# Mutational analysis of a nanobody designed against Cas2

The target was CRISPR-associated endoribonuclease Cas2: MAQGRKRYLVAYDIRDSKRLRKVHKTMLGYGWSMQYSVFICDLDVMELIAMKTELAEIIHHAEDSIAMIDIGDPSQRGSGCFQFMGAAIPLPTSGPVIL

The starting nanobody, numbered sequentially, was: EVQLVESGGGLVQPGGSLRLSCAASGFTFDDYVMSWVRQAPGKGLEWIGRIYVLGVALYNPSLKSLVTISRDNSKNTLYLQMNSLRAEDTATYYCARVRPGGGSEGPGSIGGLDYWGQGTTVTVSS

Nothing was measured experimentally; all structures and binding effects were computed.

1. The first round combined Y52H and L54Y in CDR2. Tyr52 lay against target Tyr30, Ala50 and Glu54, while Leu54 contacted target Glu54 and Ile58, its backbone hydrogen-bonding to the glutamate. The variant showed a large loss of predicted affinity, and the starting design remained the template. It could not be placed reliably on the target; a smaller ring at 52 and a bulkier residue at 54 may have fitted the helical surface poorly.

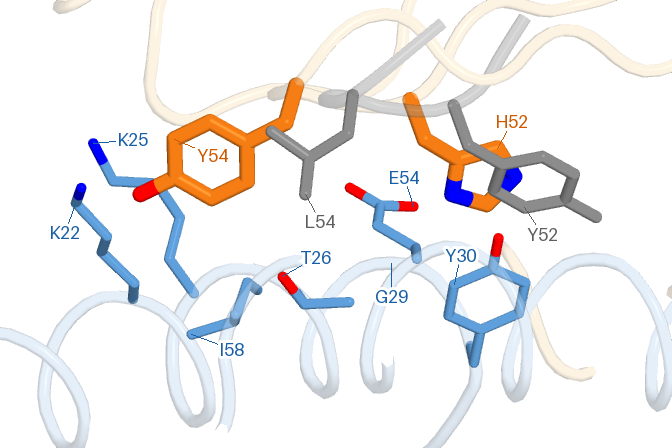
Y52H and L54Y, with old side chains gray, new ones orange, and target residues including Tyr30, Glu54 and Ile58 blue. Throughout, dashed lines are the polar contacts of just the one model drawn; the text counts only contacts that most of the models share.

2. V53L replaced a valine resting on target Thr26. In CDR3, S104G and P107Y replaced a serine contacting target Arg5 and Trp32 and a proline against target Glu47. Following these mutations, the complex showed improved predicted binding, and all three entered the template. Leu53 reached target Lys25 and made a backbone hydrogen bond to target Glu54, while Gly104 retained the backbone bond to target Arg5. Tyr107 hydrogen-bonded to target Asp44 and, through its backbone, Glu47. The longer side chains plausibly helped, although their contributions were not separated.

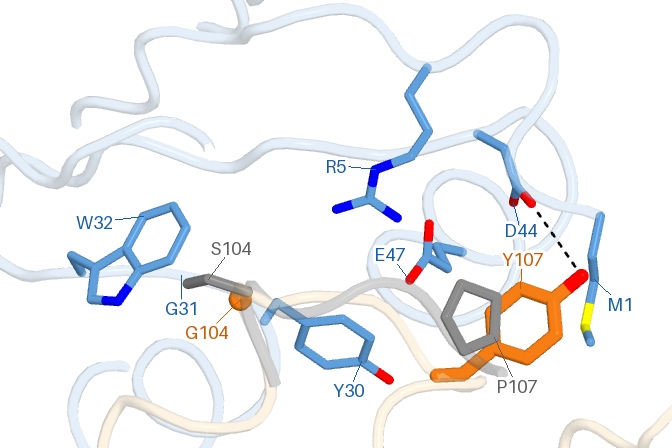
S104G and P107Y near target Arg5, Trp32, Asp44 and Glu47.

3. L54Y was paired with V56N. Leu54 adjoined target Glu54 and Ile58, and Val56 covered target Ala50, Thr53 and Glu54. The pair produced much weaker predicted binding and was discarded. Tyr54 kept only target Ile58, Asn56 engaged only target Glu54, and binder Gly101 lost its backbone bond to target Leu28. Reduced nonpolar packing along the helix was a likely cause.

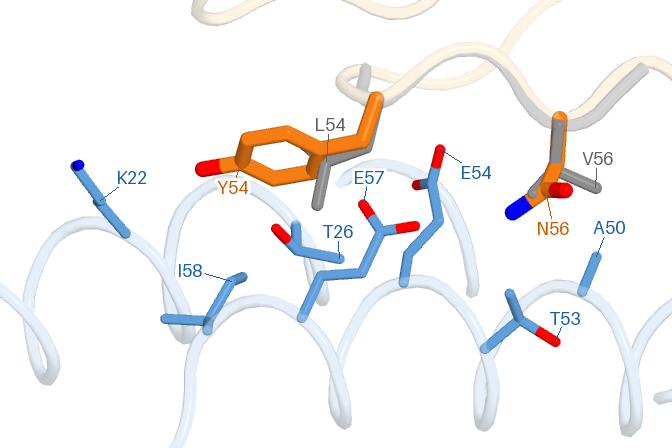
L54Y and V56N beside target Ala50, Thr53, Glu54 and Ile58.

4. G55H and G106W added side chains to Gly55, whose backbone bonded to target Glu54, and Gly106, which grazed target Arg5 and Glu47. This variant was a stronger predicted binder and became the template. His55 preserved the backbone bond, while Trp106 spread over target Met1, Ala2 and Arg5 and hydrogen-bonded to target Asp44. Binder Tyr52 and Leu54 gained target Gly29 and Lys22, respectively, although the bond from Gly101 to target Leu28 disappeared. The broad indole probably supplied useful packing, but histidine may also have contributed.

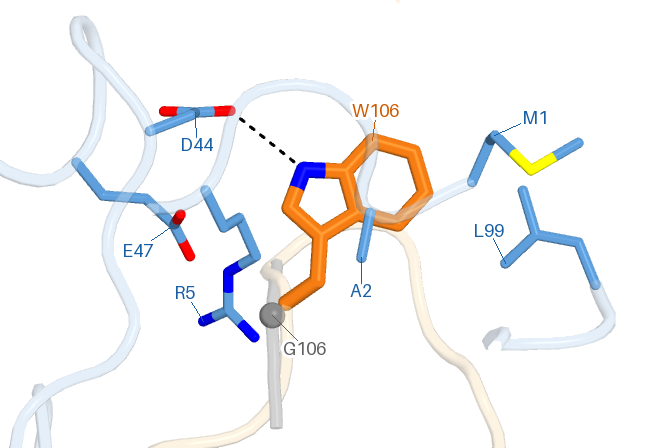
G106W with target Met1, Ala2, Arg5 and Asp44.

5. The next mutations were L54A, H55G and Y107R. Leu54 touched target Lys22, Glu54 and Ile58, while His55 and Tyr107 made backbone bonds to target Glu54 and Glu47, respectively. Against the template, predicted binding was about equivalent, so the template stood. Ala54 and Gly55 kept their backbone bonds, and Arg107 formed salt bridges with target Asp44 and Glu47. These may have offset the lost packing on target Lys22, Gly29, Ala50 and Ile58 and a lost backbone bond from binder Val56.

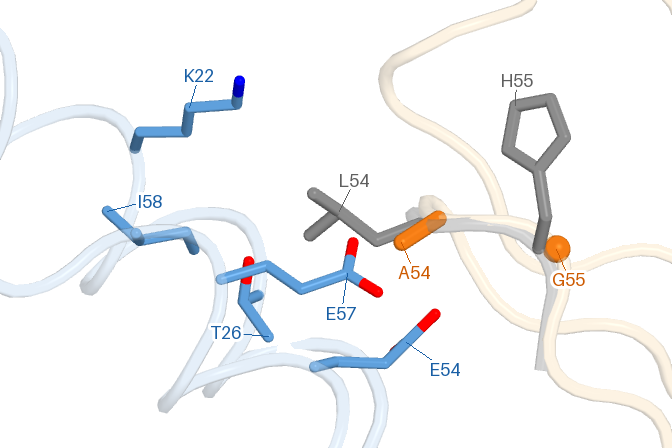
L54A and H55G near target Lys22, Glu54 and Ile58.

6. L53V and E105Y altered the leucine on target Lys25 and a glutamate that only brushed target Arg5, Trp32 and Glu47. A large loss of predicted affinity resulted, and neither was kept. Val53 returned to target Thr26, and Tyr105 met target Val97 and Leu99. The new aromatic contacts apparently could not compensate for shortening residue 53 or removing a negative charge near target Arg5.

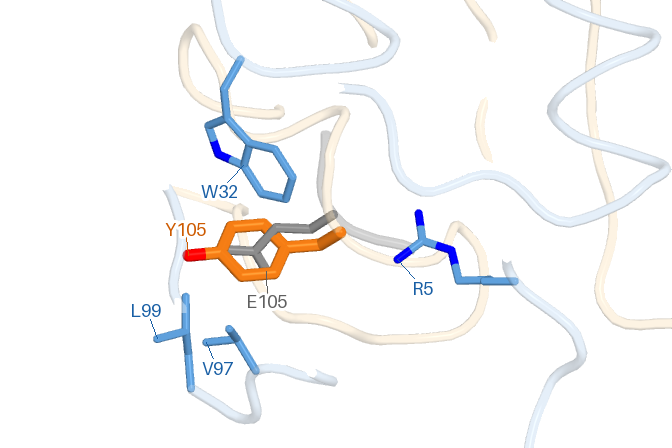
E105Y with target Arg5, Trp32, Val97 and Leu99.

7. L53D and L54Q put polar groups in place of the leucines covering target Lys25, Lys22, Glu54 and Ile58. Following this change, modelled binding was severely impaired, and the template was retained. No dependable binding geometry emerged. Lost hydrophobic surface was a plausible cause, perhaps compounded by repulsion between binder Asp53 and target Glu54.

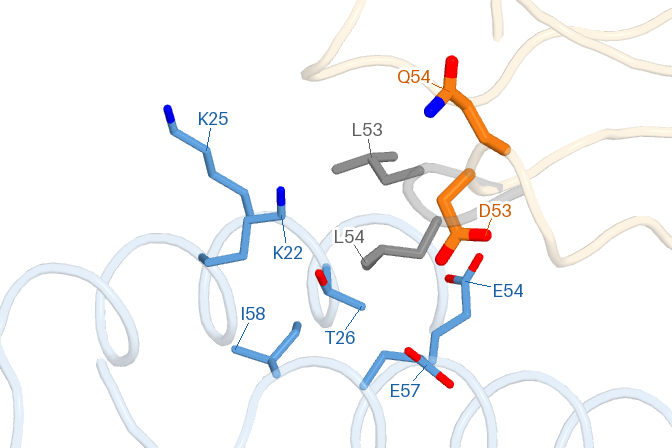
L53D and L54Q, superimposed on the template's pose, near target Lys22, Lys25 and Glu54.

8. D31L, G101L and Y107N were made together. Asp31, in CDR1, formed a salt bridge with target Lys25; Gly101 made a backbone bond to target Trp32; and Tyr107 lay against target Glu47. The combination produced far weaker computed binding and was dropped. Its placement was uncertain, so the cost of removing the charge could not be distinguished from possible crowding at 101 or loss of the ring at 107.

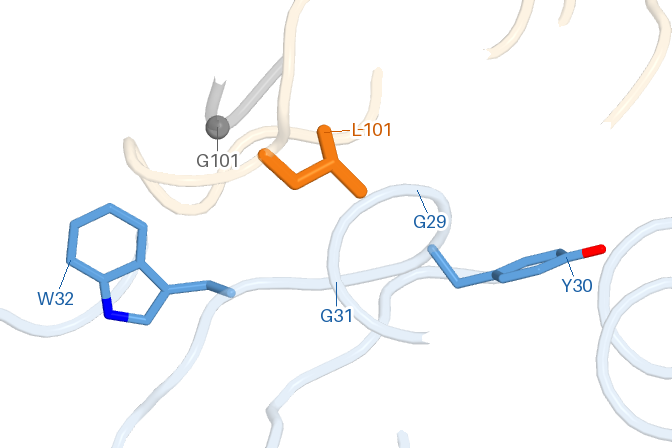
G101L beside target Gly29, Tyr30, Gly31 and Trp32.

9. L53V and G101A changed the leucine against target Lys25 and the glycine bonded to target Trp32. This variant was predicted to be a much weaker binder than the template, which stayed in place. Val53 again shifted to target Thr26, Ala101 kept the backbone bond, and binder Trp106 lost target Met1. As in round 6, valine may have been too short, though alanine could also have restricted the loop.

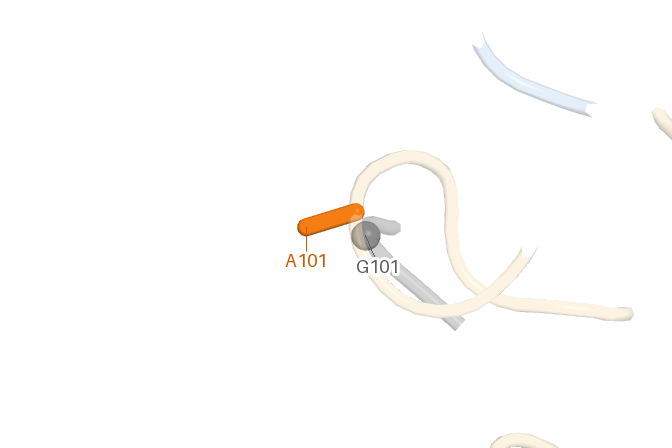
G101A in the binder, with no target residue near enough to be drawn.

10. V56N and W106V replaced the valine over target Ala50, Thr53 and Glu54 and the tryptophan contacting target Met1, Ala2, Arg5 and Asp44. Relative to the template, expected binding was far weaker, and both were rejected. The variant had no well-defined position on the target, possibly because nonpolar packing was reduced in two loops at once.

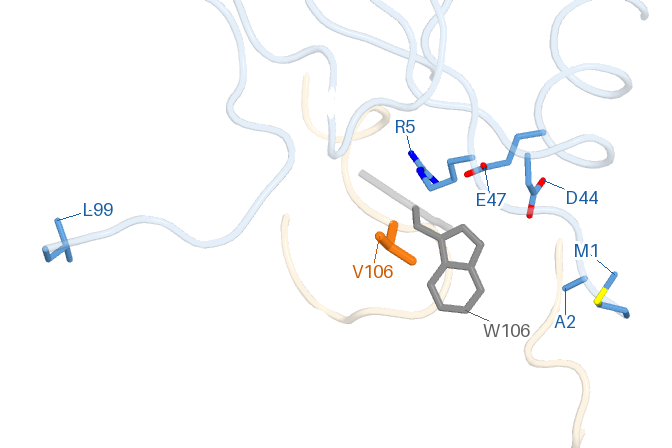
W106V near target Met1, Ala2, Arg5 and Asp44.

11. L53N was combined with G108I. Leu53 rested on target Lys25, whereas Gly108 had no persistent partner. Predicted affinity fell sharply, leaving the template unchanged. New contacts could not be assigned. An amide may have suited the lysine's aliphatic stem poorly, or the branched isoleucine may have distorted CDR3.

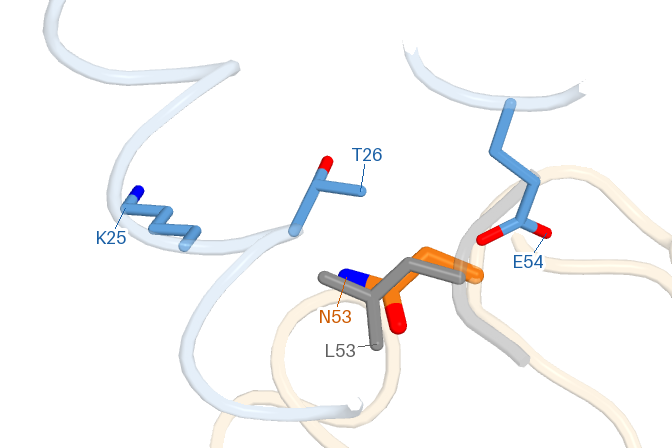
L53N, overlaid on the template's pose, with target Lys25, Thr26 and Glu54.

12. L54V and L58Y altered two leucines, the first against target Lys22, Glu54 and Ile58, the second against target Met46, Glu47 and Ala50. After these mutations, the complex showed greatly impaired predicted binding, and neither was carried forward. No reliable arrangement was found. Since a smaller residue at 54 had been tolerated in round 5, the bulk of Tyr58 or the branching of Val54 seemed likelier causes than shortening alone.

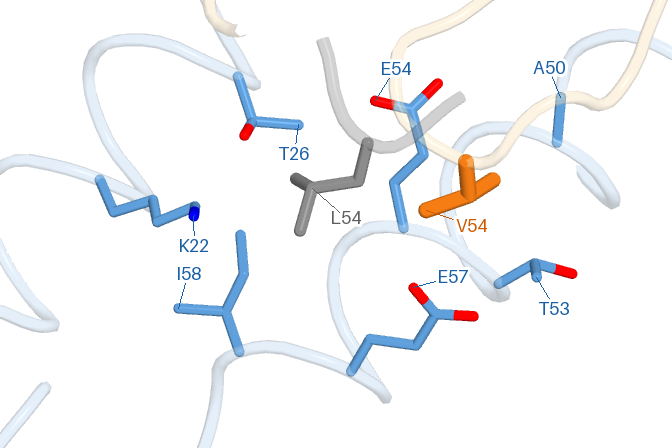
L54V beside target Lys22, Glu54 and Ile58.

13. Y52I and L54R replaced the tyrosine on target Gly29, Tyr30 and Glu54 and the leucine on target Lys22, Glu54 and Ile58. They produced much weaker modelled binding and were set aside. The binder's orientation was unresolved. Isoleucine lacks a flat ring to lay over a glycine, and arginine may have been repelled by target Lys22.

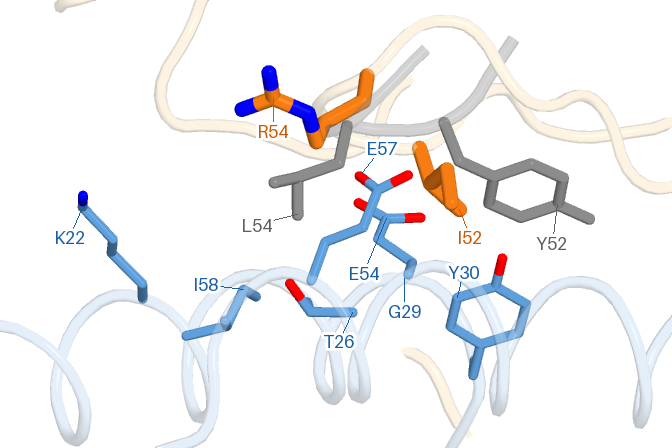
Y52I and L54R with target Lys22, Gly29, Tyr30 and Glu54.

14. V33P changed a CDR1 valine that by now only skimmed target Gly29, and G112A changed a CDR3 glycine without lasting target contact. The variant was a stronger predicted binder and became the template. Pro33 remained marginal and Ala112 gained no steady partner, so contacts did not explain the result. Both mutations restrict backbone motion and might have stabilized the loops.

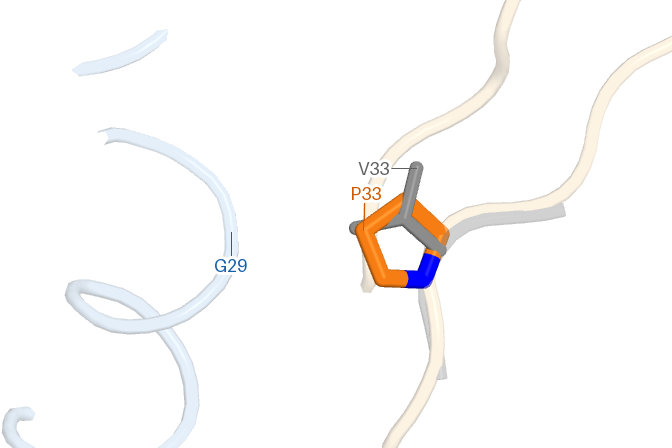
V33P next to target Gly29.

15. G104S and Y107S replaced the glycine whose backbone bonded to target Arg5 and the tyrosine lying on target Glu47. Compared with the template, predicted binding was weaker, and the pair was not adopted. Ser104 kept its bond and touched target Gly31, Ser107 hydrogen-bonded to target Glu47, and binder Pro33 settled against target Gly29. Glycine's flexibility or tyrosine's larger surface may have been worth more than these additions.

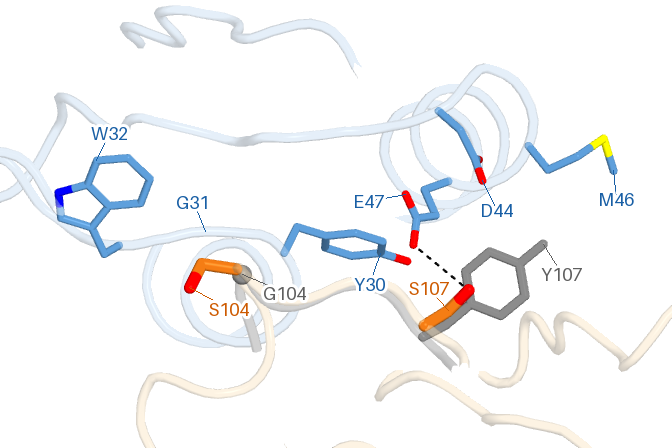
G104S and Y107S near target Gly31, Trp32, Asp44 and Glu47.

16. G101L and W106V altered a glycine now in slight contact with target Trp32 and the tryptophan over target Ala2 and Arg5. The variant suffered a large loss of computed affinity and was discarded. Leu101 merely grazed target Leu28 and Trp32, and Val106 retained only target Arg5. Binder His55 gained a hydrogen bond to target Glu57, while Leu54 lost target Lys22. Valine probably covered too little surface, though losing Gly101 may also have mattered.

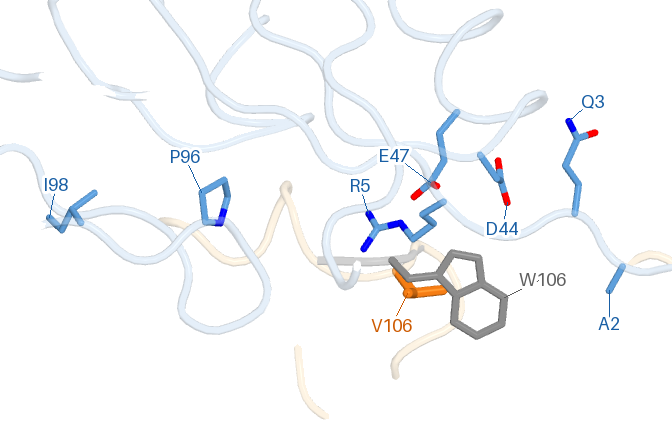
W106V with target Ala2, Gln3, Arg5 and Asp44.

17. L53Q and W106Q substituted glutamine for the leucine on target Lys25 and the tryptophan on target Ala2 and Arg5. Following these mutations, predicted binding was impaired, and the template was kept. Gln53 hydrogen-bonded to the backbone of target Lys25 and Thr26, and Gln106 preserved both packing partners. Binder Pro33 and Tyr52 gained target Gly29 and Ala50, respectively. Glutamine's length may have maintained contact while its polarity made burial less favorable.

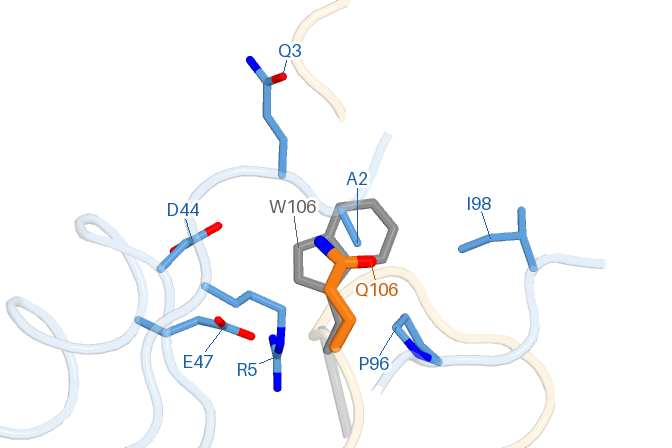
W106Q beside target Ala2, Gln3, Arg5 and Asp44.

The best design arose in round 14, carried V33P, V53L, G55H, S104G, G106W, P107Y and G112A, and was predicted to bind far better than the start, with a confidently modelled interface: EVQLVESGGGLVQPGGSLRLSCAASGFTFDDYPMSWVRQAPGKGLEWIGRIYLLHVALYNPSLKSLVTISRDNSKNTLYLQMNSLRAEDTATYYCARVRPGGGGEWYGSIGALDYWGQGTTVTVSS

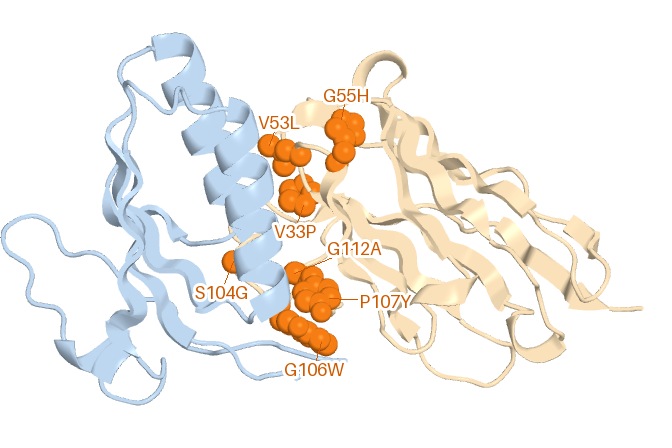
The final complex, with the target pale blue, the binder pale orange, and side chains differing from the start as orange spheres.

Because every round combined mutations, preferences at individual positions remained inferences. The predictions favored a largely nonpolar CDR2 across the target's helices: aromatic Tyr52 on target Gly29 and Tyr30, Leu53 on target Lys25, Leu54 between target Lys22 and Ile58, and aliphatic Val56 and Leu58 around target Ala50. Backbone bonds from binder positions 54 to 56 held target Glu54, and acidic Asp31 paired with target Lys25. In CDR3, they favored a large aromatic at 106 over target Ala2 and Arg5, and tyrosine, or possibly arginine, at 107 beside target Glu47. Binder glycines at 101 and 104 were preferred, as was the Pro33 and Ala112 pair.

The changes to avoid, by the same predictions, were shorter or polar residues at binder positions 53 and 106, asparagine at 56, tyrosine at 54 or 58, long polar residues at 54, and replacement of Tyr52. Additional hydrogen bonds did not reliably compensate for lost nonpolar packing, even against charged target residues.